Editing a minibinder against a YlxR domain-containing protein

The target was a YlxR domain-containing protein.

Target sequence: MKLHQQRTCIGCRTVTSKNELLRWVLTDGAPLKVVSLDLGGSAFGRGTWTHATQKCVRQAVQRKAFARTFRSAVDDSQVAQEFTAYEDRLAASQQSGKHDESGSEI

Starting binder sequence: SPEERERALREELEFYADFFLRRGGEEAREFVKRVVTRLARQYGPEAVPRIKAFWDAVERRAAQ

Predicted structure:
């Protein structure tokens, strides 16, 4: 039996099942390291977590929670767009039928 | 393991490529270009040819 691990969401600061959370990590960048979404959960280094919701992601950015957690200045400017890409994938996987034409064809 | 790293890289590339191919547009392109730069740094110089080849193929699909 696998135990269900929990982590704290840095957006709302509640403890939640890891299954409900997105993992964010620091990757190299210039001039600052970049906060990036870790889809597979296997990226090296320390990670942090948010709920997979617009509210918690936005709160983490607005409150500078990534910089606080990583204890350094960071570039969190792509976090919102990364979450948008994640939501877009979820929406695509939830569509029924085959009416999905990309932007009305060419 | 090396195989796990290879799989992780491929999964990230596919995730962002799918987003770009679905959405299109200048904003999506600029976002993905920054992601590609990040992945090249994260996975190191030996991954750069694979990342470049992957994105060249995605760009060709998008241009059709």

All structures and binding outcomes described here were computational predictions, and none was measured.

Round 1 applied Arg5Val, Arg22Val and Gln42Ser to the starting binder, the first baseline. The old residues only grazed the target: Arg5 at Phe44, Arg22 at Asp88, Arg89 and Ala92, and Gln42 at Thr27 and Ala43. The predicted effect was strongly negative, and the edits were dropped. The variant could not be placed reliably on the target, which such light contacts did not explain.

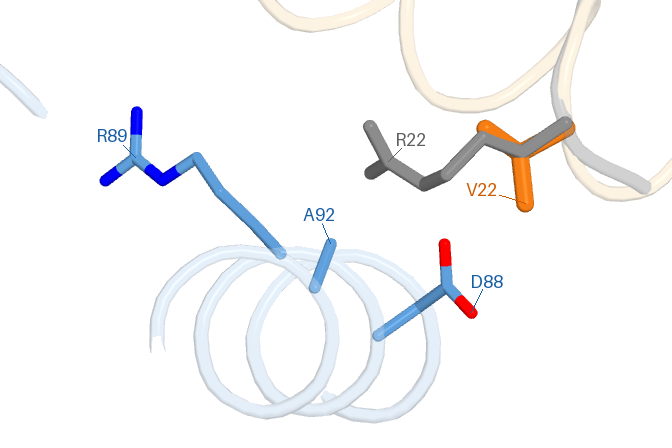
Arg22Val laid onto the earlier pose near target Asp88, Arg89 and Ala92, with the old side chain gray, the new one orange and target residues blue. These views use one predicted model apiece and draw its polar contacts as dashes; a bond that most other predictions lack is treated as absent in the text.

Round 2 combined Glu12Ser, Tyr16Gln and Arg41Tyr. On binder helix 1, Glu12 had no steady partner, while Tyr16 packed against and hydrogen-bonded to target Glu82. On helix 2, Arg41 rested on target Asp28 and Gly29. The set was predicted to destabilize the complex greatly and was discarded. No dependable binding mode emerged. Losing the tyrosine's ring and hydroxyl was one plausible cause.

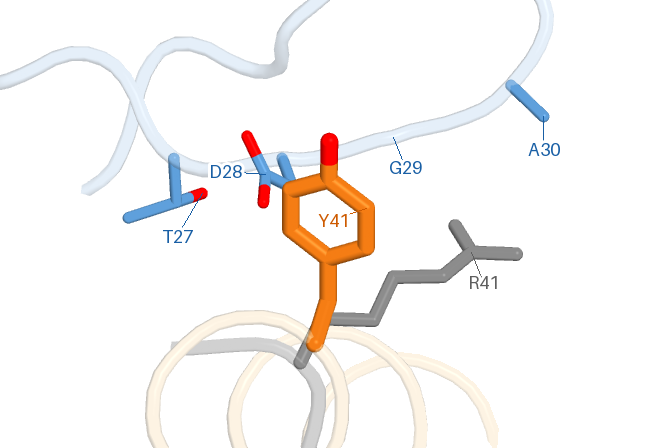
Arg41Tyr overlaid on the earlier pose beside target Asp28 and Gly29.

Round 3 made the neighbouring edits Arg41Lys and Gln42His. Binder Arg41 lay against target Asp28 and Gly29, and Gln42 brushed target Thr27 and Ala43. A large negative effect was predicted, so the baseline stood. The binder's placement became uncertain even though lysine kept the charge. Arginine's reach may have mattered, or the histidine ring may have fitted poorly.

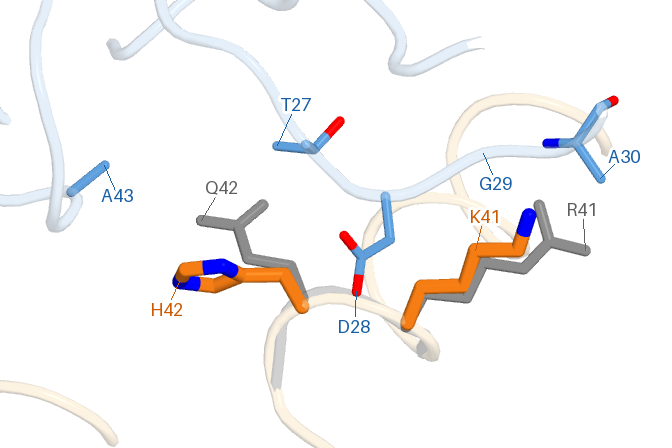
Arg41Lys and Gln42His on the earlier pose, with target Thr27, Asp28, Gly29 and Ala43.

Round 4 tried Phe15Tyr and Phe31Ser. Binder Phe15, on helix 1, sat among target Leu39, Ala85, Tyr86 and Arg89; Phe31, on helix 2, covered target Gln78, Gln81 and Glu82. The pair was predicted to destabilize the complex severely and was not kept. No convincing complex formed in the model. Burying a hydroxyl in a largely nonpolar pocket could have been costly, as could removing the ring at position 31.

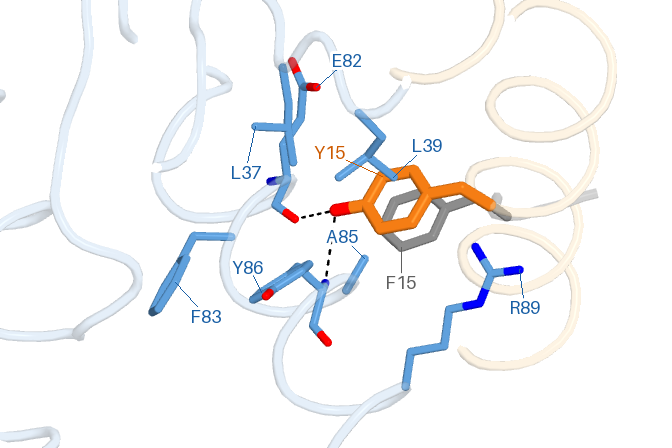
Phe15Tyr among target Leu37, Leu39, Ala85, Tyr86 and Arg89.

Round 5 paired Glu6Arg with Phe31Pro. Binder Glu6, on helix 1, had no lasting target contact, whereas Phe31 lay on target Gln78, Gln81 and Glu82. The predicted effect was positive, and both edits entered the baseline. Arg6 found no steady partner, Pro31 packed against target Gln78, and the binder shifted. Binder Glu12 now met target Leu39 and hydrogen-bonded to the Gly40 backbone, though close to the like charge of Asp38. Binder Phe15 left target Arg89, Phe19 left target Ala85, and Arg34 lost a salt bridge to target Asp75. A smaller residue at 31 may have let the helices settle differently, but neither edit was tested alone.

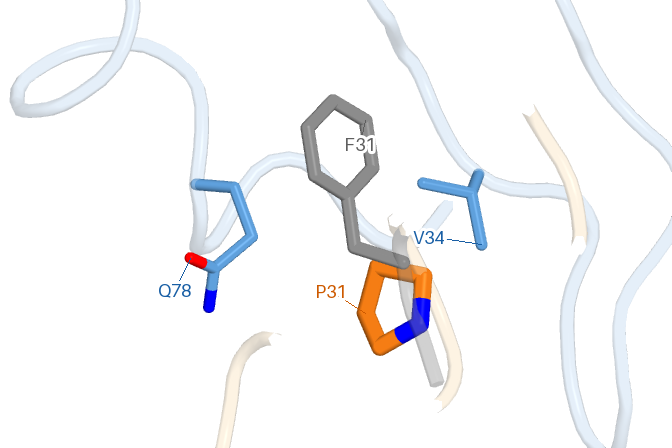
Phe31Pro near target Val34 and Gln78, with the old binder laid onto the new pose.

Round 6 introduced Arg10Leu, Val35Thr and Gln42Val. Binder Arg10 had no steady contact, Val35 skimmed target Thr27 and Ser36, and Gln42 now hydrogen-bonded to target Ser42 and packed against Ala43. The predicted effect was sharply negative, leaving the baseline unchanged. The model gave no trustworthy pose. Valine cannot make glutamine's side-chain hydrogen bond and is less suited to a helix, either of which may have contributed.

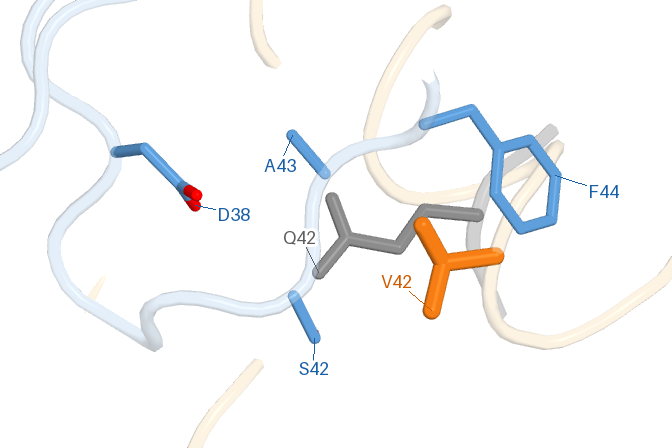
Gln42Val on the earlier pose, beside target Asp38, Ser42, Ala43 and Phe44.

Round 7 tested Glu11Pro, Leu13Val and Arg38Lys. Binder Glu11 lightly touched target Leu39 and Arg89, and Leu13 had no regular partner. Arg38, on helix 2, packed against target Val25, Thr27 and Ala43, hydrogen-bonded to Thr27 and the Leu37 backbone, and formed a salt bridge with target Asp38. These edits were predicted to destabilize the complex greatly and were dropped. No reliable arrangement remained. Lysine probably could not reproduce arginine's hydrogen-bond network, and proline may have bent helix 1.

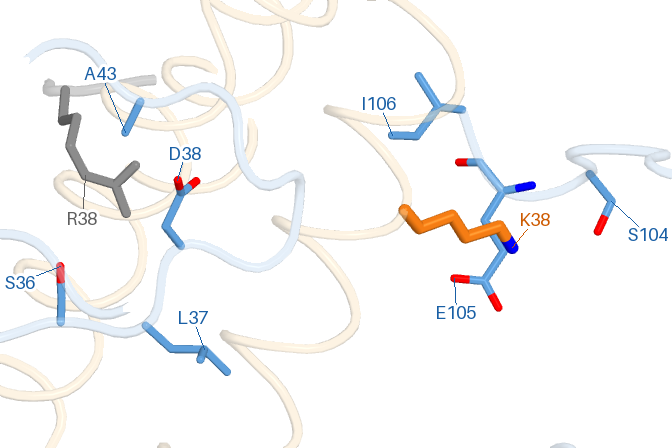
Arg38Lys overlaid on the earlier pose near target Ser36, Leu37, Asp38 and Ala43.

Round 8 brought together Glu14Arg, Phe15Tyr and Arg50Val. Binder Glu14 grazed target Arg89, Phe15 nestled among target Leu37, Leu39, Ala85 and Tyr86, and Arg50 on helix 3 had no steady contact. The predicted effect was heavily negative, and nothing was kept. The pose was unresolved. Suspicion again fell on the added hydroxyl, and also on a positive charge placed near target Arg89.

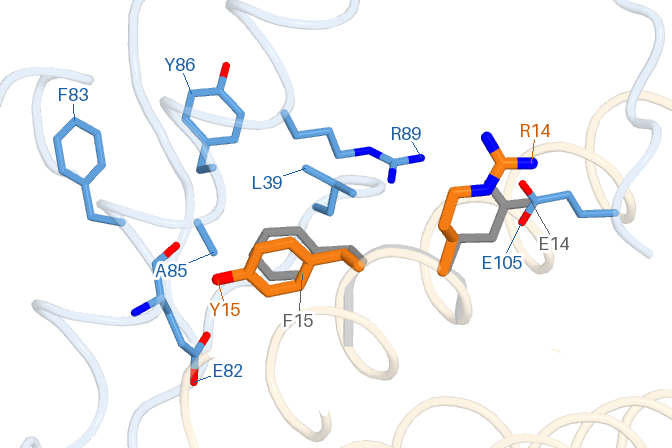
Phe15Tyr and Glu14Arg on the earlier pose, with target Leu39, Ala85, Tyr86 and Arg89.

Round 9 made Gly24Glu, Ala28Ile and Arg34Gln. Gly24, in the binder's loop, brushed target Gln81; on helix 2, Ala28 brushed target Gln78 and Arg34 lay against target Asp28 and Gly29. Strong destabilization was predicted, and the baseline held. The variant had no well-defined placement. The turn may have needed glycine's flexibility, or the acidic target Asp28 may have favored a nearby arginine.

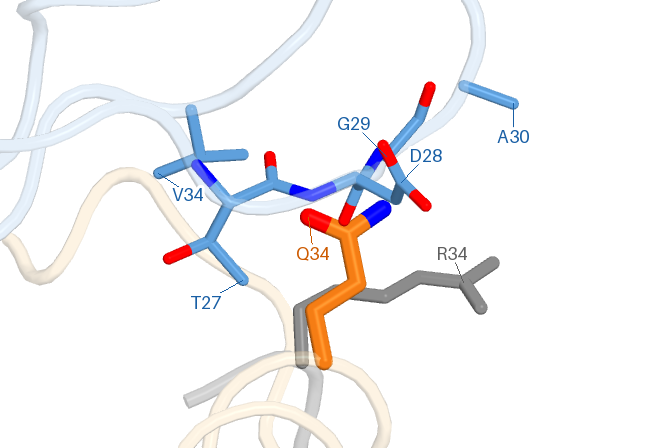
Arg34Gln laid onto the earlier pose beside target Asp28, Gly29 and Val34.

Round 10 tried Pro31Glu, Gln42Ser and Arg50Phe. Binder Pro31 touched target Gln78, Gln42 engaged target Ser42 and Ala43, and Arg50 lacked a steady partner. The predicted effect was large and negative, so the set was discarded. No pose was dependable. Glutamate may have been repelled by target Glu82, and serine may have been too short to replace glutamine.

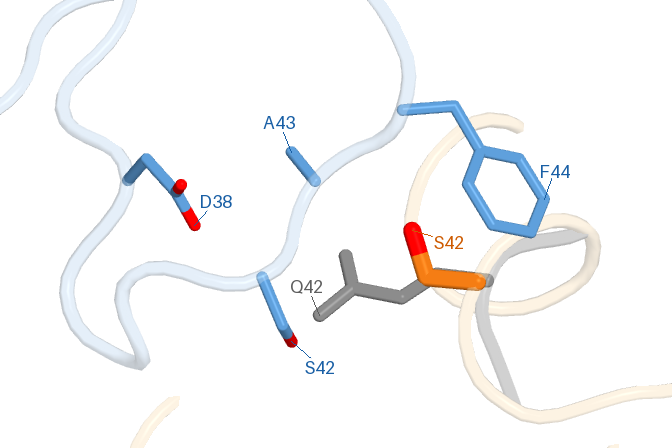
Gln42Ser on the earlier pose near target Ser42, Ala43 and Phe44.

Round 11 combined Phe19Leu and Phe54Tyr. Binder Phe19, on helix 1, packed against target Gln81 and Glu82, while Phe54 on helix 3 had no lasting target contact. The pair was predicted to destabilize the complex markedly and was dropped. The binder could not be positioned with confidence. Leucine perhaps left too little bulk against the target helix, though Tyr54 could also have disturbed the binder's fold.

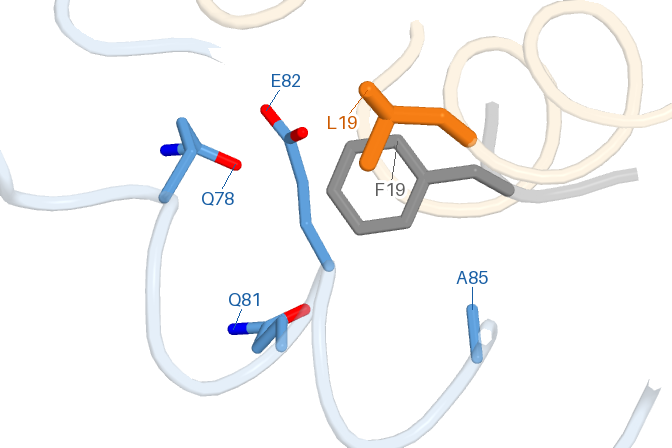
Phe19Leu overlaid on the earlier pose, with target Gln78, Gln81, Glu82 and Ala85.

Round 12 applied Glu27Met and Gln42Gly, both on helix 2. Binder Glu27 skimmed target Gln78, and Gln42 hydrogen-bonded to target Ser42 and rested on Ala43. The predicted effect was negative, and the baseline stayed. Met27 had no steady partner, and Gly42 only grazed target Ser42 and Phe44. Binder Arg23 lost its packing and its salt bridge to target Asp88. These losses apparently outweighed gains such as a hydrogen bond from binder Tyr16 to target Ser36.

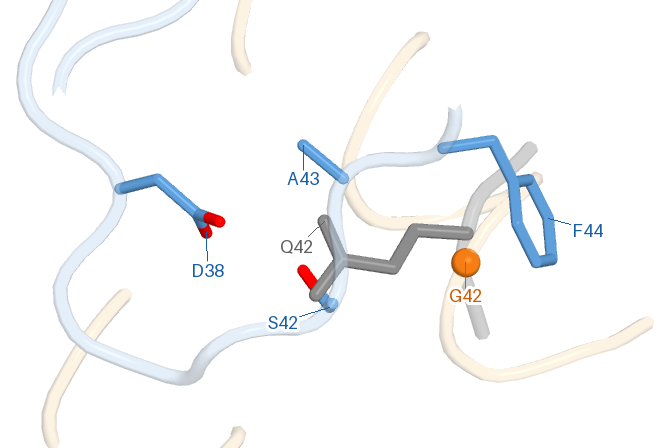
Gln42Gly beside target Asp38, Ser42, Ala43 and Phe44.

Round 13 introduced Glu11Asp, Arg23Lys and Glu27Phe. Binder Glu11 brushed target Leu39 and Arg89, and Glu27 brushed target Gln78. Arg23, on helix 1, packed against target Ala85 and Asp88, forming a salt bridge with the latter. The edits were predicted to destabilize the complex and were not kept. Asp11 retained the light contacts, Phe27 held none, and Lys23 just reached target Gln78 and Gln81. Binder Arg22 took over the bridge to target Asp88, but Pro31, Arg34 and Arg38 of the binder each lost some packing, which may explain the decline.

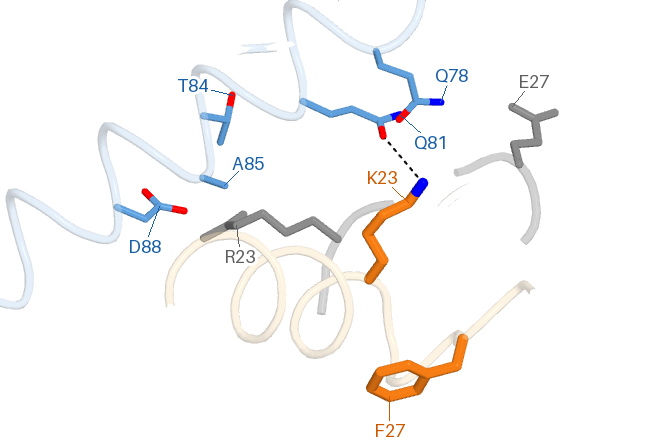
Arg23Lys and Glu27Phe with target Gln78, Gln81, Ala85 and Asp88.

Round 14 paired Arg10Met with Phe19Leu. Binder Arg10, on helix 1, had no regular partner, and Phe19 lay on target Gln81 and Glu82. A strongly negative effect was predicted, and the baseline was retained. No credible pose resulted. Leu19 was common to this round and round 11, suggesting that this baseline needed the larger side chain.

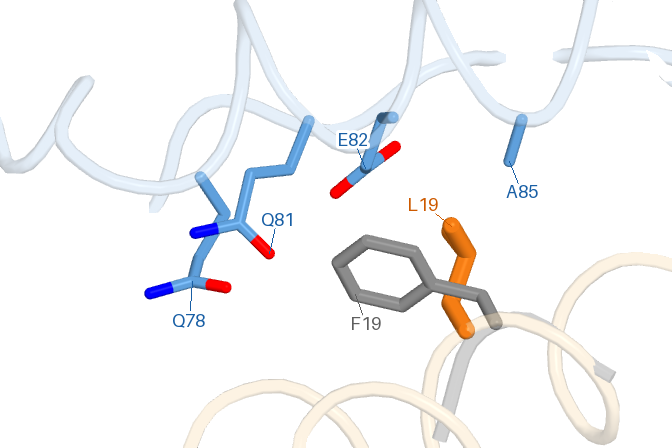
Phe19Leu on the earlier pose, facing target Gln81, Glu82 and Ala85.

Round 15 tested Glu14Leu, Val35Glu and Arg50Pro. Binder Glu14 lightly touched target Arg89, Val35 grazed target Thr27 and Ser36, and Arg50 had no steady contact. The set was predicted to destabilize the complex severely and was dropped. The binding mode became uncertain, and the sparse old contacts did not say why. Proline may have broken helix 3, or Glu35 may have buried a charge.

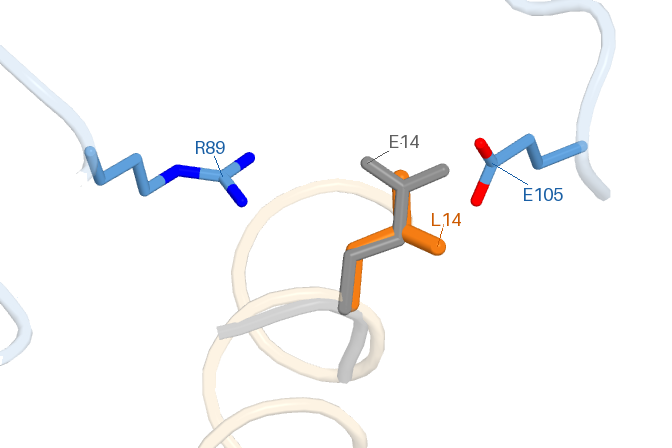
Glu14Leu laid onto the earlier pose near target Arg89 and Glu105.

Round 16 combined Arg10Met, Phe19Leu and Pro31Phe. Binder Arg10 had no steady partner, Phe19 lay on target Gln81 and Glu82, and Pro31 touched target Gln78. The edits were predicted to stabilize the complex greatly, and all entered the baseline. Met10 made no lasting contact, Leu19 packed against target Glu82 and Ala85, and Phe31 spanned target Val34, Ser36, Gln78 and Glu82. Binder Arg23 moved from target Ala85 and Asp88 to Gln81, Arg22 took up the salt bridge to target Asp88, and Glu27 hydrogen-bonded to target Gln78.

Only Pro31Phe separated this variant from that of round 14, so the ring made the difference in that background. Positions 19 and 31 seemed to share space over the target helix: two phenylalanines may have crowded it, leucine with proline may have underfilled it, and leucine with phenylalanine may have let the ring reach the target strand.

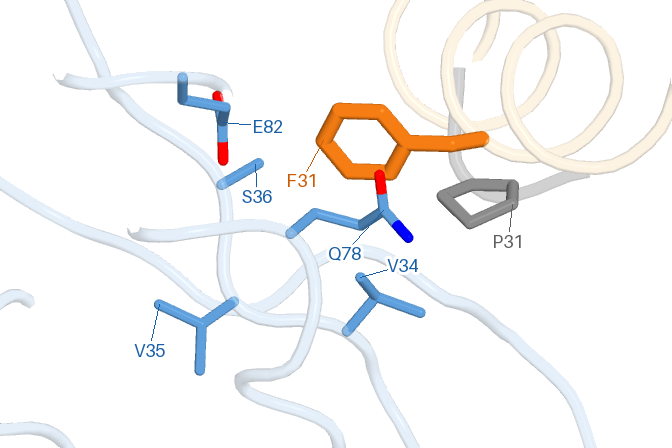
Pro31Phe among target Val34, Ser36, Gln78 and Glu82.

Round 17 made Phe15Ser and Arg34Phe. Binder Phe15 sat among target Leu37, Leu39, Ala85 and Tyr86, and Arg34 rested on target Gly29. The predicted effect was strongly negative, so the baseline stood. The model found no reliable placement. Serine probably left the hydrophobic pocket empty, although Phe34 may have added to the damage.

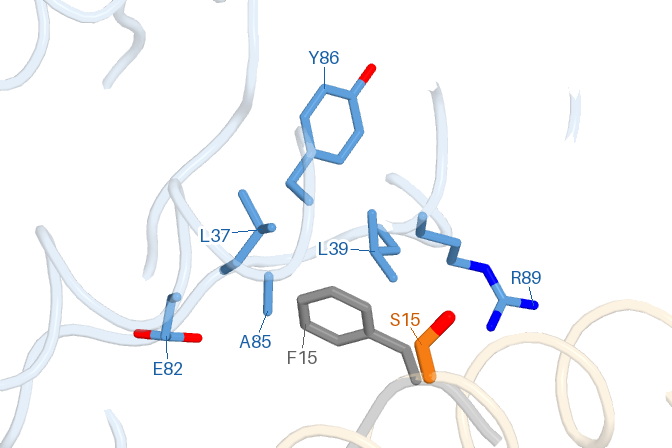
Phe15Ser on the earlier pose, with target Leu37, Leu39, Ala85 and Tyr86.

Round 18 tried Glu11Arg, Glu14Arg and Phe31Tyr. Binder Glu11 grazed target Arg89, Glu14 formed a salt bridge with it, and Phe31 packed against target Val34, Ser36, Gln78 and Glu82. A large destabilization was predicted, and the edits were discarded. Tyr31 kept the ring's contacts and added a hydrogen bond to target Glu82. Arg11 only brushed target Leu39 and Gly40, and Arg14 only brushed target Arg89. Binder Leu19 lost target Ala85, and Glu27 lost its bond to target Gln78. Replacing a salt bridge with like charges was a likely cause, though the tyrosine could not be cleared.

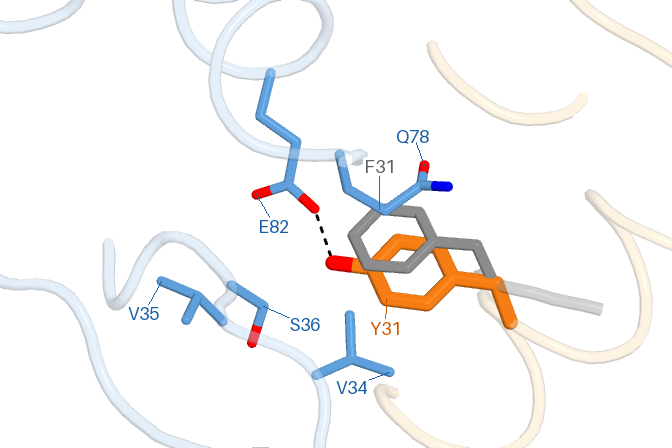
Phe31Tyr beside target Val34, Ser36, Gln78 and Glu82.

Round 19 applied Glu27Gln and Phe31Ser. Binder Glu27 hydrogen-bonded to target Gln78, and Phe31 linked target Val34 and Ser36 with Gln78 and Glu82. The predicted effect was sharply negative, and neither edit was kept. No dependable pose survived. As with Leu19 and Pro31 earlier, leucine alongside a small residue at 31 probably offered too little packing.

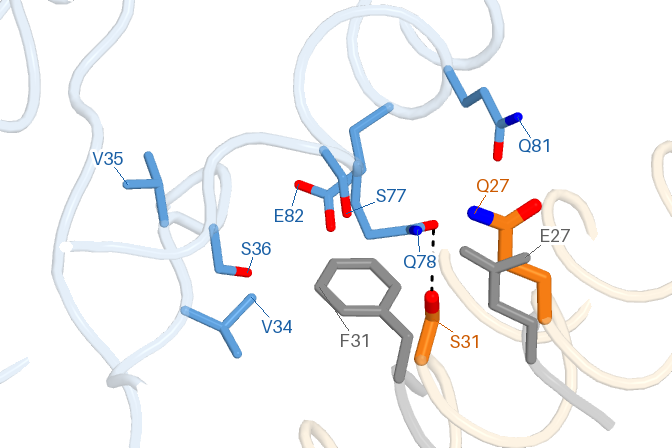
Phe31Ser and Glu27Gln with target Val34, Ser36, Gln78 and Glu82.

The best design overall came from round 16 and was predicted to form a far more stable complex than the start. It carried Glu6Arg, Arg10Met and Phe19Leu, with Phe31 restored, and its interface was modelled with confidence.

Final binder sequence: SPEERRRALMEELEFYADLFLRRGGEEAREFVKRVVTRLARQYGPEAVPRIKAFWDAVERRAAQ

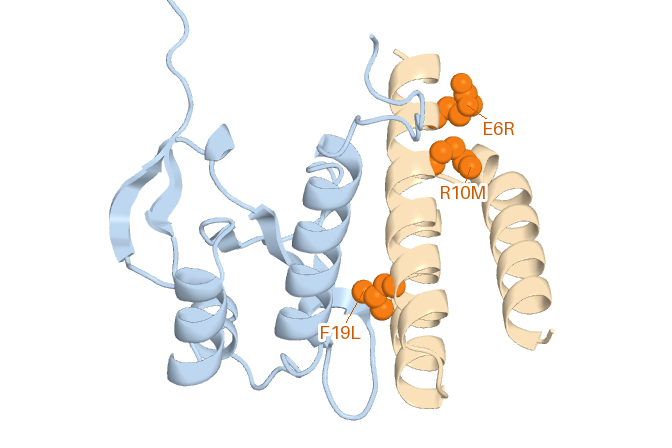
The whole final complex, with the target pale blue, the binder pale orange and side chains that differ from the start as orange spheres.

For this target, the predictions favored a hydrophobic centre spread over two binder helices. Phe15 filled the pocket of target Leu37, Leu39, Ala85 and Tyr86, while Tyr16 hydrogen-bonded to target Glu82 and the Leu37 backbone. Binder positions 19 and 31 were best chosen together, with leucine against the target helix and phenylalanine reaching across to target Val34 and Ser36.

Around that centre, the predictions favored long polar side chains and complementary charges: Glu14 for target Arg89, Arg22 for target Asp88, Arg41 for target Asp28, Glu27 for target Gln78, Arg38 for target Ser36 and the Leu37 backbone, and Gln42 for target Ser42. They disfavored designs with tyrosine or serine at binder position 15, a small residue at 31 alongside Leu19, a positive charge at 14, lysine in place of interface arginines, or any tested replacement of Gln42. Most of these cautions came from combined edits, so the clearest lesson was the predicted need for a large side chain such as phenylalanine at 31 when leucine occupied 19.